The binder covered a surface of a bacterial zinc-ribbon domain-containing protein made up of a short exposed strand and the loops and helix end around it. This surface offered backbone groups for strand pairing, nonpolar patches and several charged side chains. Every structure and outcome described here was computed, and no binder was made or tested.

Target sequence: MKLFSCECCAQPLFFENTRCESCHHEVGYLHKQADLTALNPAEAPGKWYPMEPGLEDQVHVYCANHQYDACNWLLGPQEAAEGPYCYACQFNRTIPDLSDPHNLERWRKIEVAKHRLFHALIRLDLPMVSRREDPENGLAFDFLDDAPDGSAPVMTGHDNGLITLAVREADDDQRERMRVEMGEYYRTLLGHFRHEIGHYFWNVLIRDRRRLERCRAVFGDDRQDYQEALKAHYAKPPSENWRETHVSVYAASHPWEDFAETWAHYLHIVSTLETAWLYGIAIAPQTPEAAQYSTPALSGNPYRTLGFDEIMNAWLPLSMAVNSLNRSMGLQDFYPFVLTGAIRQKLAFIHDVIRETQQSRDAQRQDQSERAALTMSEGHAAE

Starting binder: MKYFVNFYNKGGKPYALIFQVSDDGSDPVDEVFFPLEDYNLDDIYRMDNDELEELFERFKRENS

Predicted structure:
């Protein structure tokens, strides 16, 4: 997560803040800048001027979900003209009944996790197309409550861009579940989102971009029947050797699950490395035997600049040190996984797909900018 | 006028909220809220602005 600061007083801010605790300015999130900004009141109630450079004269409003304390994202004039919801909230299709205070509290936790996911996806510059624009494969979220009689409970999952999350998953989010023997380690709300969005990006970045053969060479043949693979997986105890090739027991159930689990681990790693880097966290062991577990010099940020080997070389010292610190506090390991050569190959493939996607999108934006400049030049000549 | 639709899960049943905003999309004007008893959620979710306007006006009359 990025280190944020108030433009007015330089106080460190957290992603979910709506107010600076030092100078008491209102604070909101600008998704195009991937940054928090302090706000000055505009003339009308609920309207604001950001302190963000270049936006000081543009009226902004909070997302409509701000009224529920569920969102601190801002809309500029062009965005507000398109509707009342921010970039992240636009992807909501179904939310639970908010007149129930239990559901409101659950949904707030869900939205915090979803917005954290979206911040990382924005920093990675990954393409997201709404299901409103692409009814067949576009991204949308359903946050569903179980029926009162307990019949047919809601199942968390992904289906062609529709991500369903059972709202009861929020009840356990405050208590991290670390059951590495069954692959339950990242069953937090954010972990669920990181996993399910991995299925969406398999469709968008692998299936739809002619990367199927490359993906199959690394993750195996996805054409095997999914329901039969899951049935076979749960019919037997886990392989004794699953840790040699897979990040979790569940990853071994089918190549789609392996991809989504590995995708979630990649996001955990790069988001944690950004936080550590911005706080200046560097591991420098005091024993000569441990000198090889030192933080290397990094060439830039983990979302856009670092190569895969740089990410892995930074991750090992950090995860080992934080695991040890957690043990000193009597806590479970921070990251209890061993990244074998086989698992690193899977992570490297995901890294390469992301960098290729970023390069392609940079090229597209450059072409669009050049065409727009030419159109304005031709329009100017029309008198 | 612009029209938008959101869905709510209430008591395990789907409901639709169709809301009307000004042409610049910034100011809410009115809304209707109804259970999806005779409608498929995906059919409404895919409706364009003209279709949503028609559905909005139907339920506005029924709820007035």
């Amino acid at each position: 997560m990025k280190l944020f600061s108030c433009e007015c007083c330089a106080q460190p801010l957290f992603f979910e803040n709506t107010r600076c605790e030092s100078c008491h300015h209102e604070v909101g999130y600008l998704h195009k800048q991937a940054d928090l900004t302090a706000l000055n009141p505009a003339e009308a109630p609920g309207k604001w001027y950001p302190m963000e450079p270049g936006l000081e004269d543009q009226v902004h409003v909070y997302c409509a979900n701000h009224q529920y304390d569920a969102c601190n994202w801002l809309l500029g004039p062009q965005e507000a003209a398109e509707g009342p919801y921010c970039y992240a909230c636009q992807f909501n299709r179904t939310i639970p009944d908010l007149s129930d205070p239990h559901n409101l509290e659950r949904w707030r936790k869900i939205e915090v996790a979803k917005h954290r996911l979206f911040h990382a996806l924005i920093r990675l510059d990954l393409p997201m197309v709404s299901r409103r624009e692409d009814p067949e494969n576009g991204l949308a979220f359903d946050f569903l409550d179980d029926a009162p009689d307990g019949s047919a409970p809601v199942m968390t999952g992904h289906d062609n861009g529709l991500i369903t999350l059972a709202v009861r998953e929020a009840d356990d989010d405050q208590r991290e579940r670390m059951r590495v023997e069954m692959g339950e380690y990242y069953r937090t709300l954010l972990g669920h989102f990181r996993h399910e969005i991995g299925h969406y990006f398999w469709n968008v970045l692998i299936r739809d971009r002619r990367r199927l053969e490359r993906c199959r060479a690394v993750f195996g043949d996805d054409r095997q029947d999914y329901q039969e693979a899951l049935k076979a997986h749960y019919a037997k105890p886990p392989s004794e050797n699953w840790r040699e090739t897979h990040v979790s027991v569940y990853a071994a159930s089918h190549p789609w699950e392996d991809f989504a689990e590995t995708w979630a681990h990649y996001l955990h790693i790069v988001s944690t490395l950004e936080t550590a880097w911005l706080y200046g966290i560097a591991i420098a062991p005091q024993t000569p035997e441990a000198a090889q577990y030192s933080t290397p010099a990094l060439s830039g940020n983990p979302y856009r600049t670092l190569g895969f080997d740089e990410i892995m070389n930074a991750w090992l010292p950090l995860s080992m040190a934080v695991n040890s610190l957690n043990r000193s506090m009597g806590l479970q390991d921070f990251y209890p996984f061993v990244l074998t050569g086989a698992i690193r190959q899977k992570l490297a493939f995901i890294h390469d797909v992301i960098r290729e996607t970023q390069q392609s999108r940079d090229a597209q934006r450059q072409d669009q900018s050049e065409r727009a400049a030419l159109t304005m030049s031709e329009g100017h000549a029309a008198e | 006028m612009k029209y938008f639709v959101n869905f709510y899960n209430k008591g395990g049943k789907p409901y639709a909220l169709i809301f009307q905003v000004s042409d610049d999309g910034s100011d809410p004007v009115d809304e209707v809220f109804f259970p999806l008893e005779d409608y498929n959620l995906d059919d409404i979710y895919r409706m364009d602005n003209d279709e949503l306007e028609e559905l909005f006006e139907r339920f506005k009359r029924e709820n007035s």

In the 64-residue starting minibinder, F7 and N9 of the first strand paired with the backbone of target R93, I95 and D97, while the first helix lay against target R93, R131, R132 and P135. Each design was made from, and compared with, the best so far, called the template.

## Design 1: Y8I

The first substitution was Y8I, and predicted binding improved. In the binder's first strand, tyrosine had rested against target I95, whereas isoleucine lay against target D97. That exchange does not readily explain the gain, but β-branched residues favor extended backbones, so isoleucine may have steadied the paired strand. This design became the template.

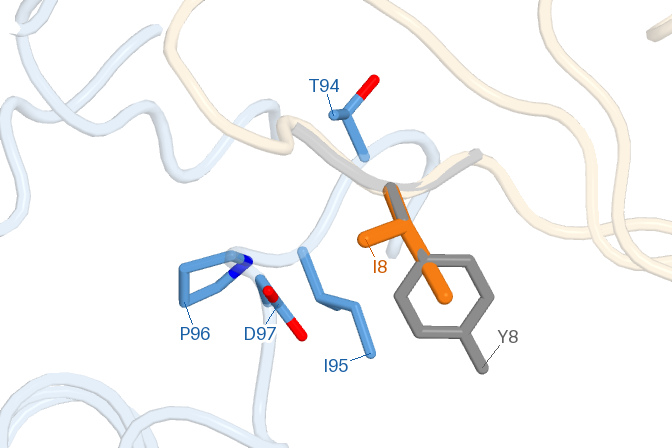
Y8I beside target T94, I95, P96 and D97, with the old side chain gray, the new one orange and target residues blue. The close-ups each come from a single predicted structure, whose polar contacts are dashed; some don't hold up in repeat predictions, and the text doesn't count them.

## Design 2: F7Y and D24N

Incorporating F7Y and D24N greatly reduced predicted affinity. Binder Y7 retained the strand pairing and the packing against target R93 and T94, loop residue N24 kept its backbone bond to target A81, and binder Y45 even gained a hydrogen bond to target R132. The contacts leave the loss unexplained, and neither substitution was tried alone.

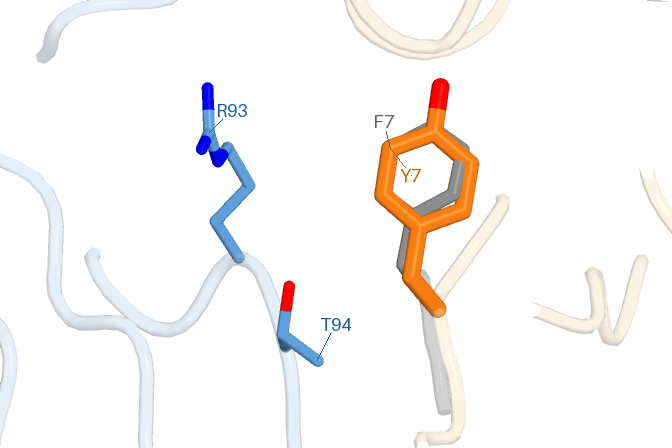
F7Y beside target R93 and T94.

## Design 3: F4P

Against the template, F4P lost heavily on predicted binding. The phenylalanine in the first strand had covered target E82, G83 and P84, and the proline variant could not be placed reliably on the target. Proline lacks an amide hydrogen and restricts the backbone, so it probably distorted the strand besides removing the aromatic contact.

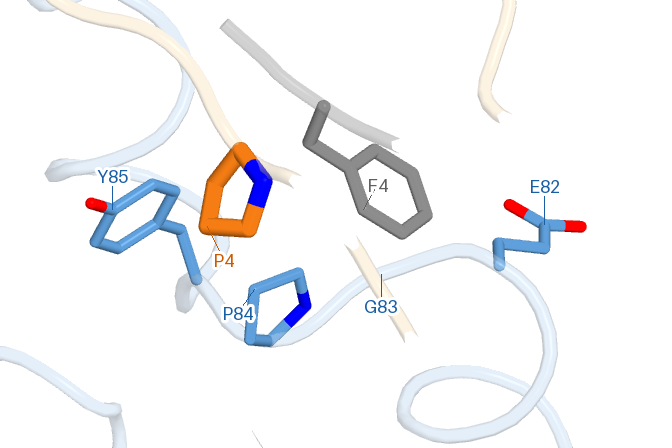
F4P with target E82, G83, P84 and Y85.

## Design 4: L41I

The modelled interaction of the L41I variant kept about the template's strength. Both isomers leaned on target R93 from the binder's first helix, suggesting that this contact tolerated a change in branching. The template kept leucine.

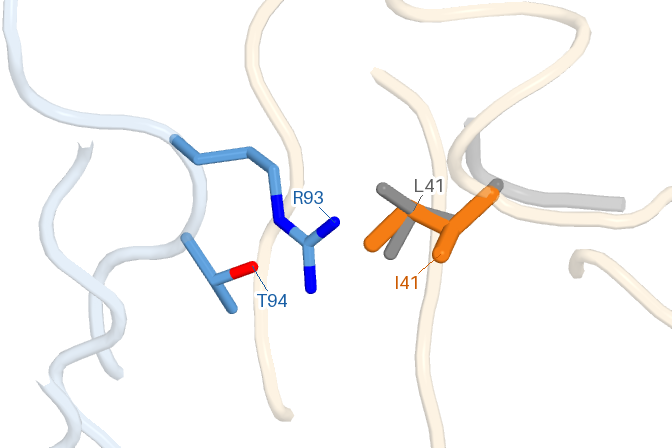
L41I next to target R93 and T94.

## Design 5: K2E and L41Y

Next came K2E with L41Y, and predicted binding worsened. Binder K2, in the first strand, had donated a hydrogen bond to the backbone of target A81. Glutamate cannot do so, and it found no lasting partner. Binder Y41 still met target R93. The missing bond is a plausible cause, although the bulkier tyrosine may have contributed.

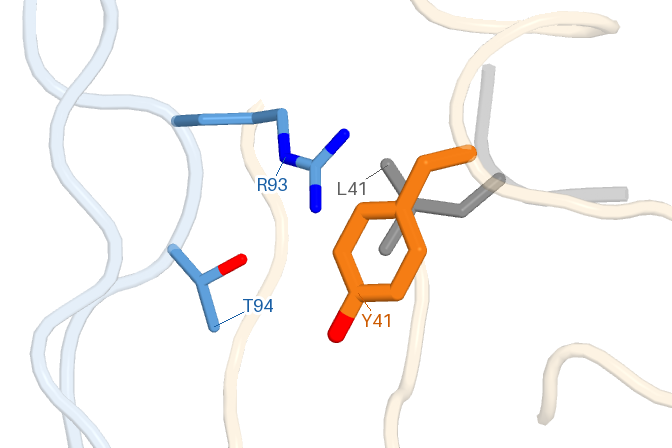
L41Y next to target R93 and T94.

## Design 6: N6I and R46H

Introducing N6I and R46H greatly raised predicted affinity. In the first strand, I6 gave up asparagine's hydrogen bond to target Y85 but packed against both Y85 and I95, a nonpolar patch suited to a hydrocarbon side chain. In the first helix, H46 preserved the contact with target P135, added one with target R132 and hydrogen-bonded to the backbone of target R131. Binder D27 also gained a salt bridge to target K47. Broader packing may explain the improvement, but the shares of the two substitutions were not separated. Both entered the template.

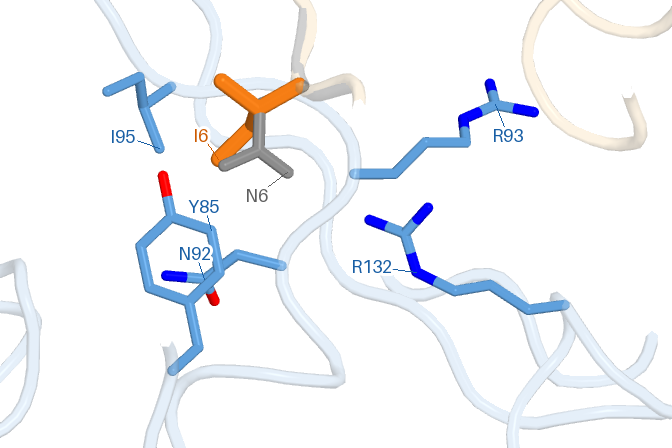
N6I among target Y85, N92, R93, I95 and R132.

## Design 7: G11K and D42E

Against the new template, G11K with D42E roughly tied on predicted binding. Binder G11, in a loop, had only grazed target A147 and P148, whereas lysine rested on P148. In the first helix, E42 kept the salt bridge to target R93 and added one to target R131, while binder H46 lost its bond to the R131 backbone. Neither substitution was retained.

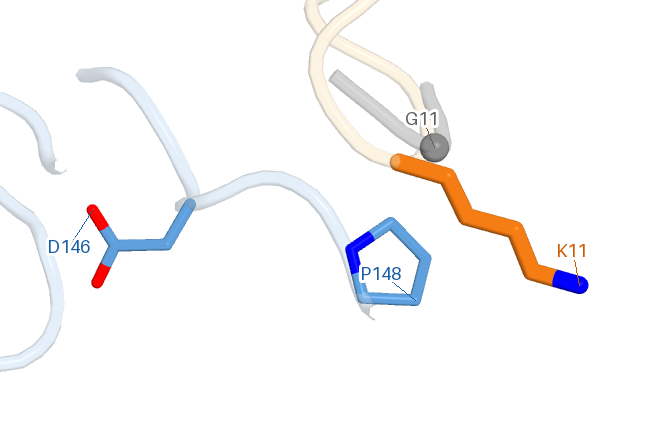
G11K near target D146 and P148.

## Design 8: D42E and E53K

The computed interaction of the D42E and E53K variant was about as strong as the template's. Binder E42 bridged to target R93 as aspartate had, and position 53, in the second helix, made no stable contact with either charge. Binder H46 again lost its hydrogen bond. The template stood.

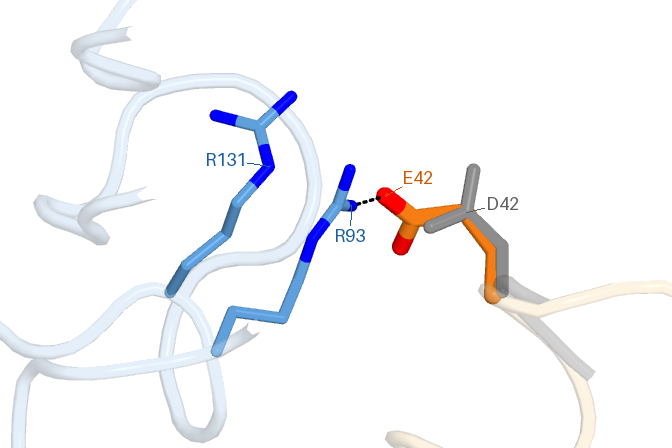
D42E with target R93 and R131.

## Design 9: G11K

When G11K was examined alone, predicted binding held. Lysine again turned a glancing contact into packing on target P148, but this apparently added little, and glycine stayed.

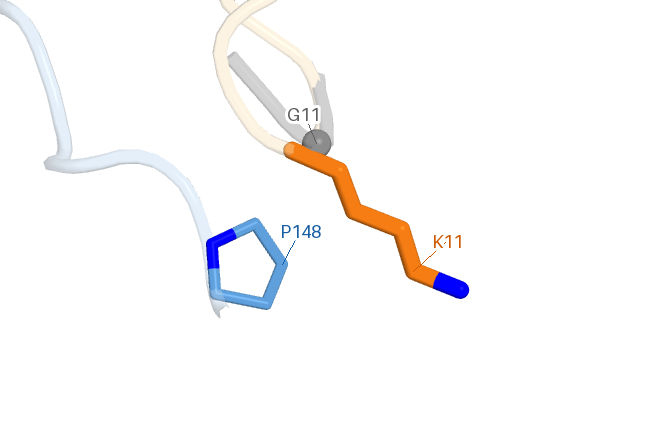
G11K beside target P148.

## Design 10: D42E

Incorporating D42E alone scarcely altered predicted affinity. Either carboxylate paired with target R93, so the extra methylene seemed to offer no advantage. Aspartate remained.

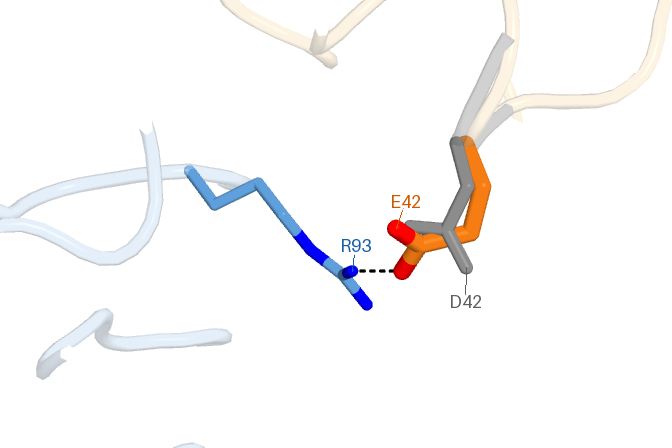
D42E beside target R93.

## Design 11: D27E and N63L

Against the template, D27E with N63L came out about level in predicted binding and was not adopted. The longer acid at loop position 27 lost the salt bridge to target K47, while position 63, in the second helix, remained without a steady partner. Binder D24 lost its backbone bond to target A81, but binder I8, D42 and Y45 gained contacts with target I95, R131 and N92, respectively, which may have compensated.

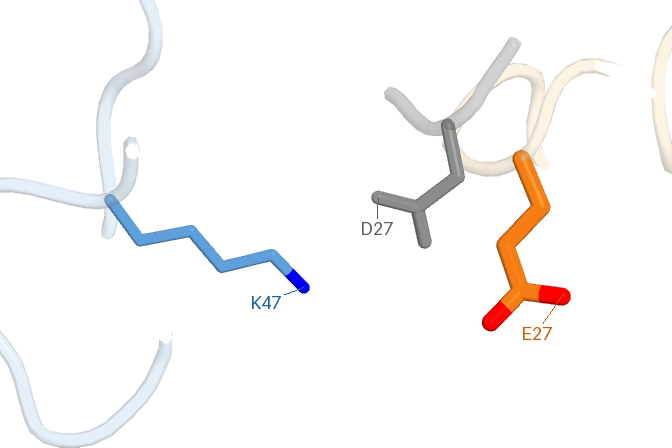
D27E with target K47.

## Design 12: N63L

The N63L variant roughly matched the template's predicted strength and was also set aside. Neither side chain engaged the target steadily. Binder I8 gained contact with target I95, and binder D42 with target R131, while binder D24 and H46 lost their hydrogen bonds. Such shifts after a substitution outside the interface suggest that these contacts were easily exchanged.

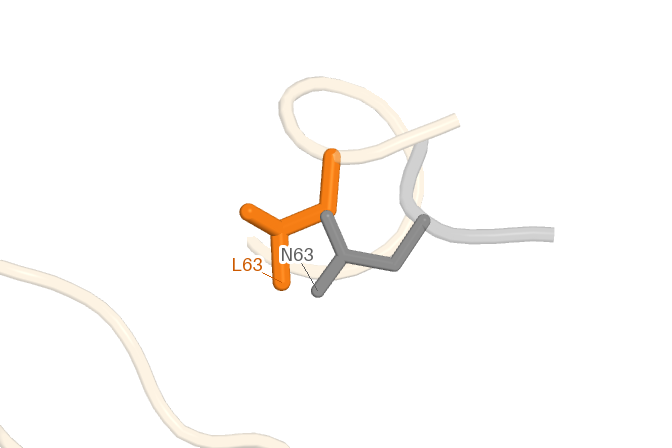
N63L, with no target residue near enough to be drawn.

## Design 13: F4L and L41P

Here the substitutions were F4L and L41P, and predicted binding weakened. Binder L4 touched target P84 but no longer E82 or G83, and binder P41 only brushed target R93. The binder's loop bonds to target A81 and K47 also disappeared, despite new contacts elsewhere with target E82, D145 and R131. Reduced packing, disturbance of the helix by proline, or both could account for the decline.

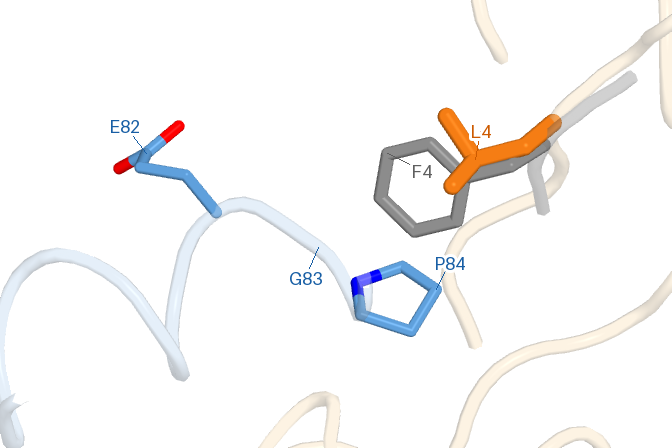
F4L beside target E82, G83 and P84.

## Design 14: G11K and N40D

Adding G11K and N40D left predicted affinity essentially unchanged. Binder K11 once more lay on target P148, and loop position 40 had no persistent contact as either amide or acid. Neither was carried forward.

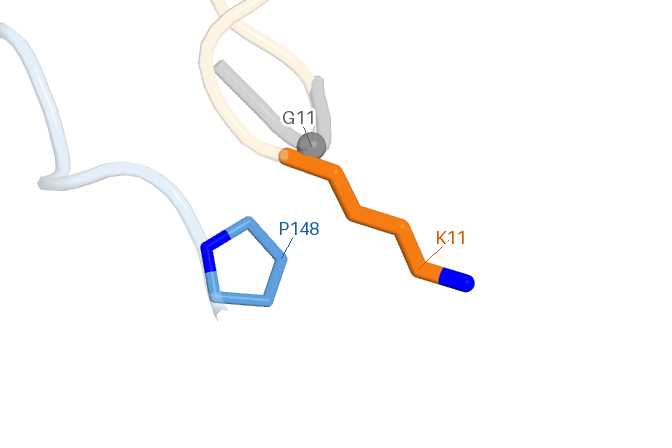
G11K next to target P148.

## Design 15: I6F and N9D

Against the template, I6F with N9D lost on predicted binding. Binder F6 still packed against target Y85 and I95, and binder D9 kept the strand pairing and the contacts with target L144 and D145. Binder H46, however, no longer rested on target R132. The larger ring may have fitted less well, or the new charge may have been repelled by target D97 and D145, but neither effect was isolated.

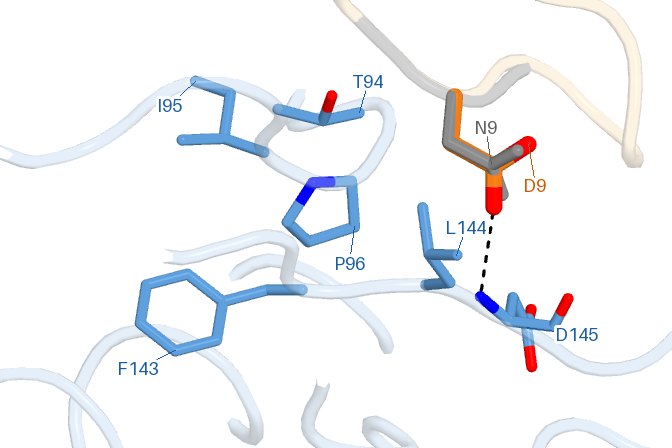
N9D among target T94, I95, P96, F143, L144 and D145.

## Design 16: D38G

The modelled interaction of the D38G variant stayed near the template's strength. Loop position 38 made no steady target contact before or after. Binder D24 replaced D27 as the partner of target K47 and lost its backbone bond to target A81, apparently an even trade. The template was retained.

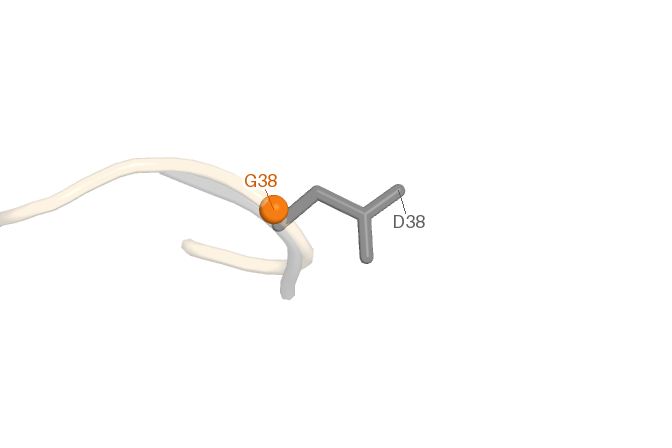
D38G, with no target residue within drawing range.

## What the target favored

The best binder overall was design 6, which carried N6I, Y8I and R46H and was predicted to bind far better than the starting sequence.

Final binder: MKYFVIFINKGGKPYALIFQVSDDGSDPVDEVFFPLEDYNLDDIYHMDNDELEELFERFKRENS

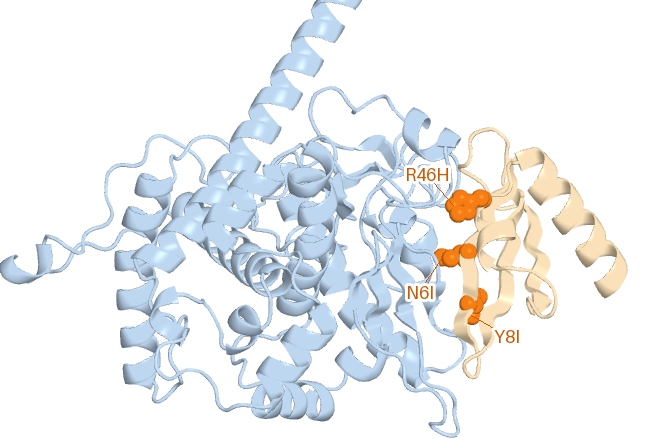
The final complex, with the target pale blue, the binder pale orange and the side chains changed from the start as orange spheres.

The predictions favored a first strand paired through binder F7 and N9 with the backbone of target R93, I95 and D97. Along that strand they favored phenylalanine at 4 over target E82 to P84, and isoleucine over tyrosine at 8. Isoleucine at 6, against target Y85 and I95, was favored jointly with histidine at 46, against target R131, R132 and P135. Around target R93, the binder's helix supplied Y45 and accepted leucine or isoleucine at 41 and either acid at 42.

The predictions argued most strongly against proline at 4 and against F7Y with D24N. They also disfavored K2E with L41Y, F4L with L41P, and I6F with N9D, each judged only as a pair. The substitutions tried at binder positions 11, 27, 38, 40, 53 and 63 brought no predicted benefit, even when they added a contact.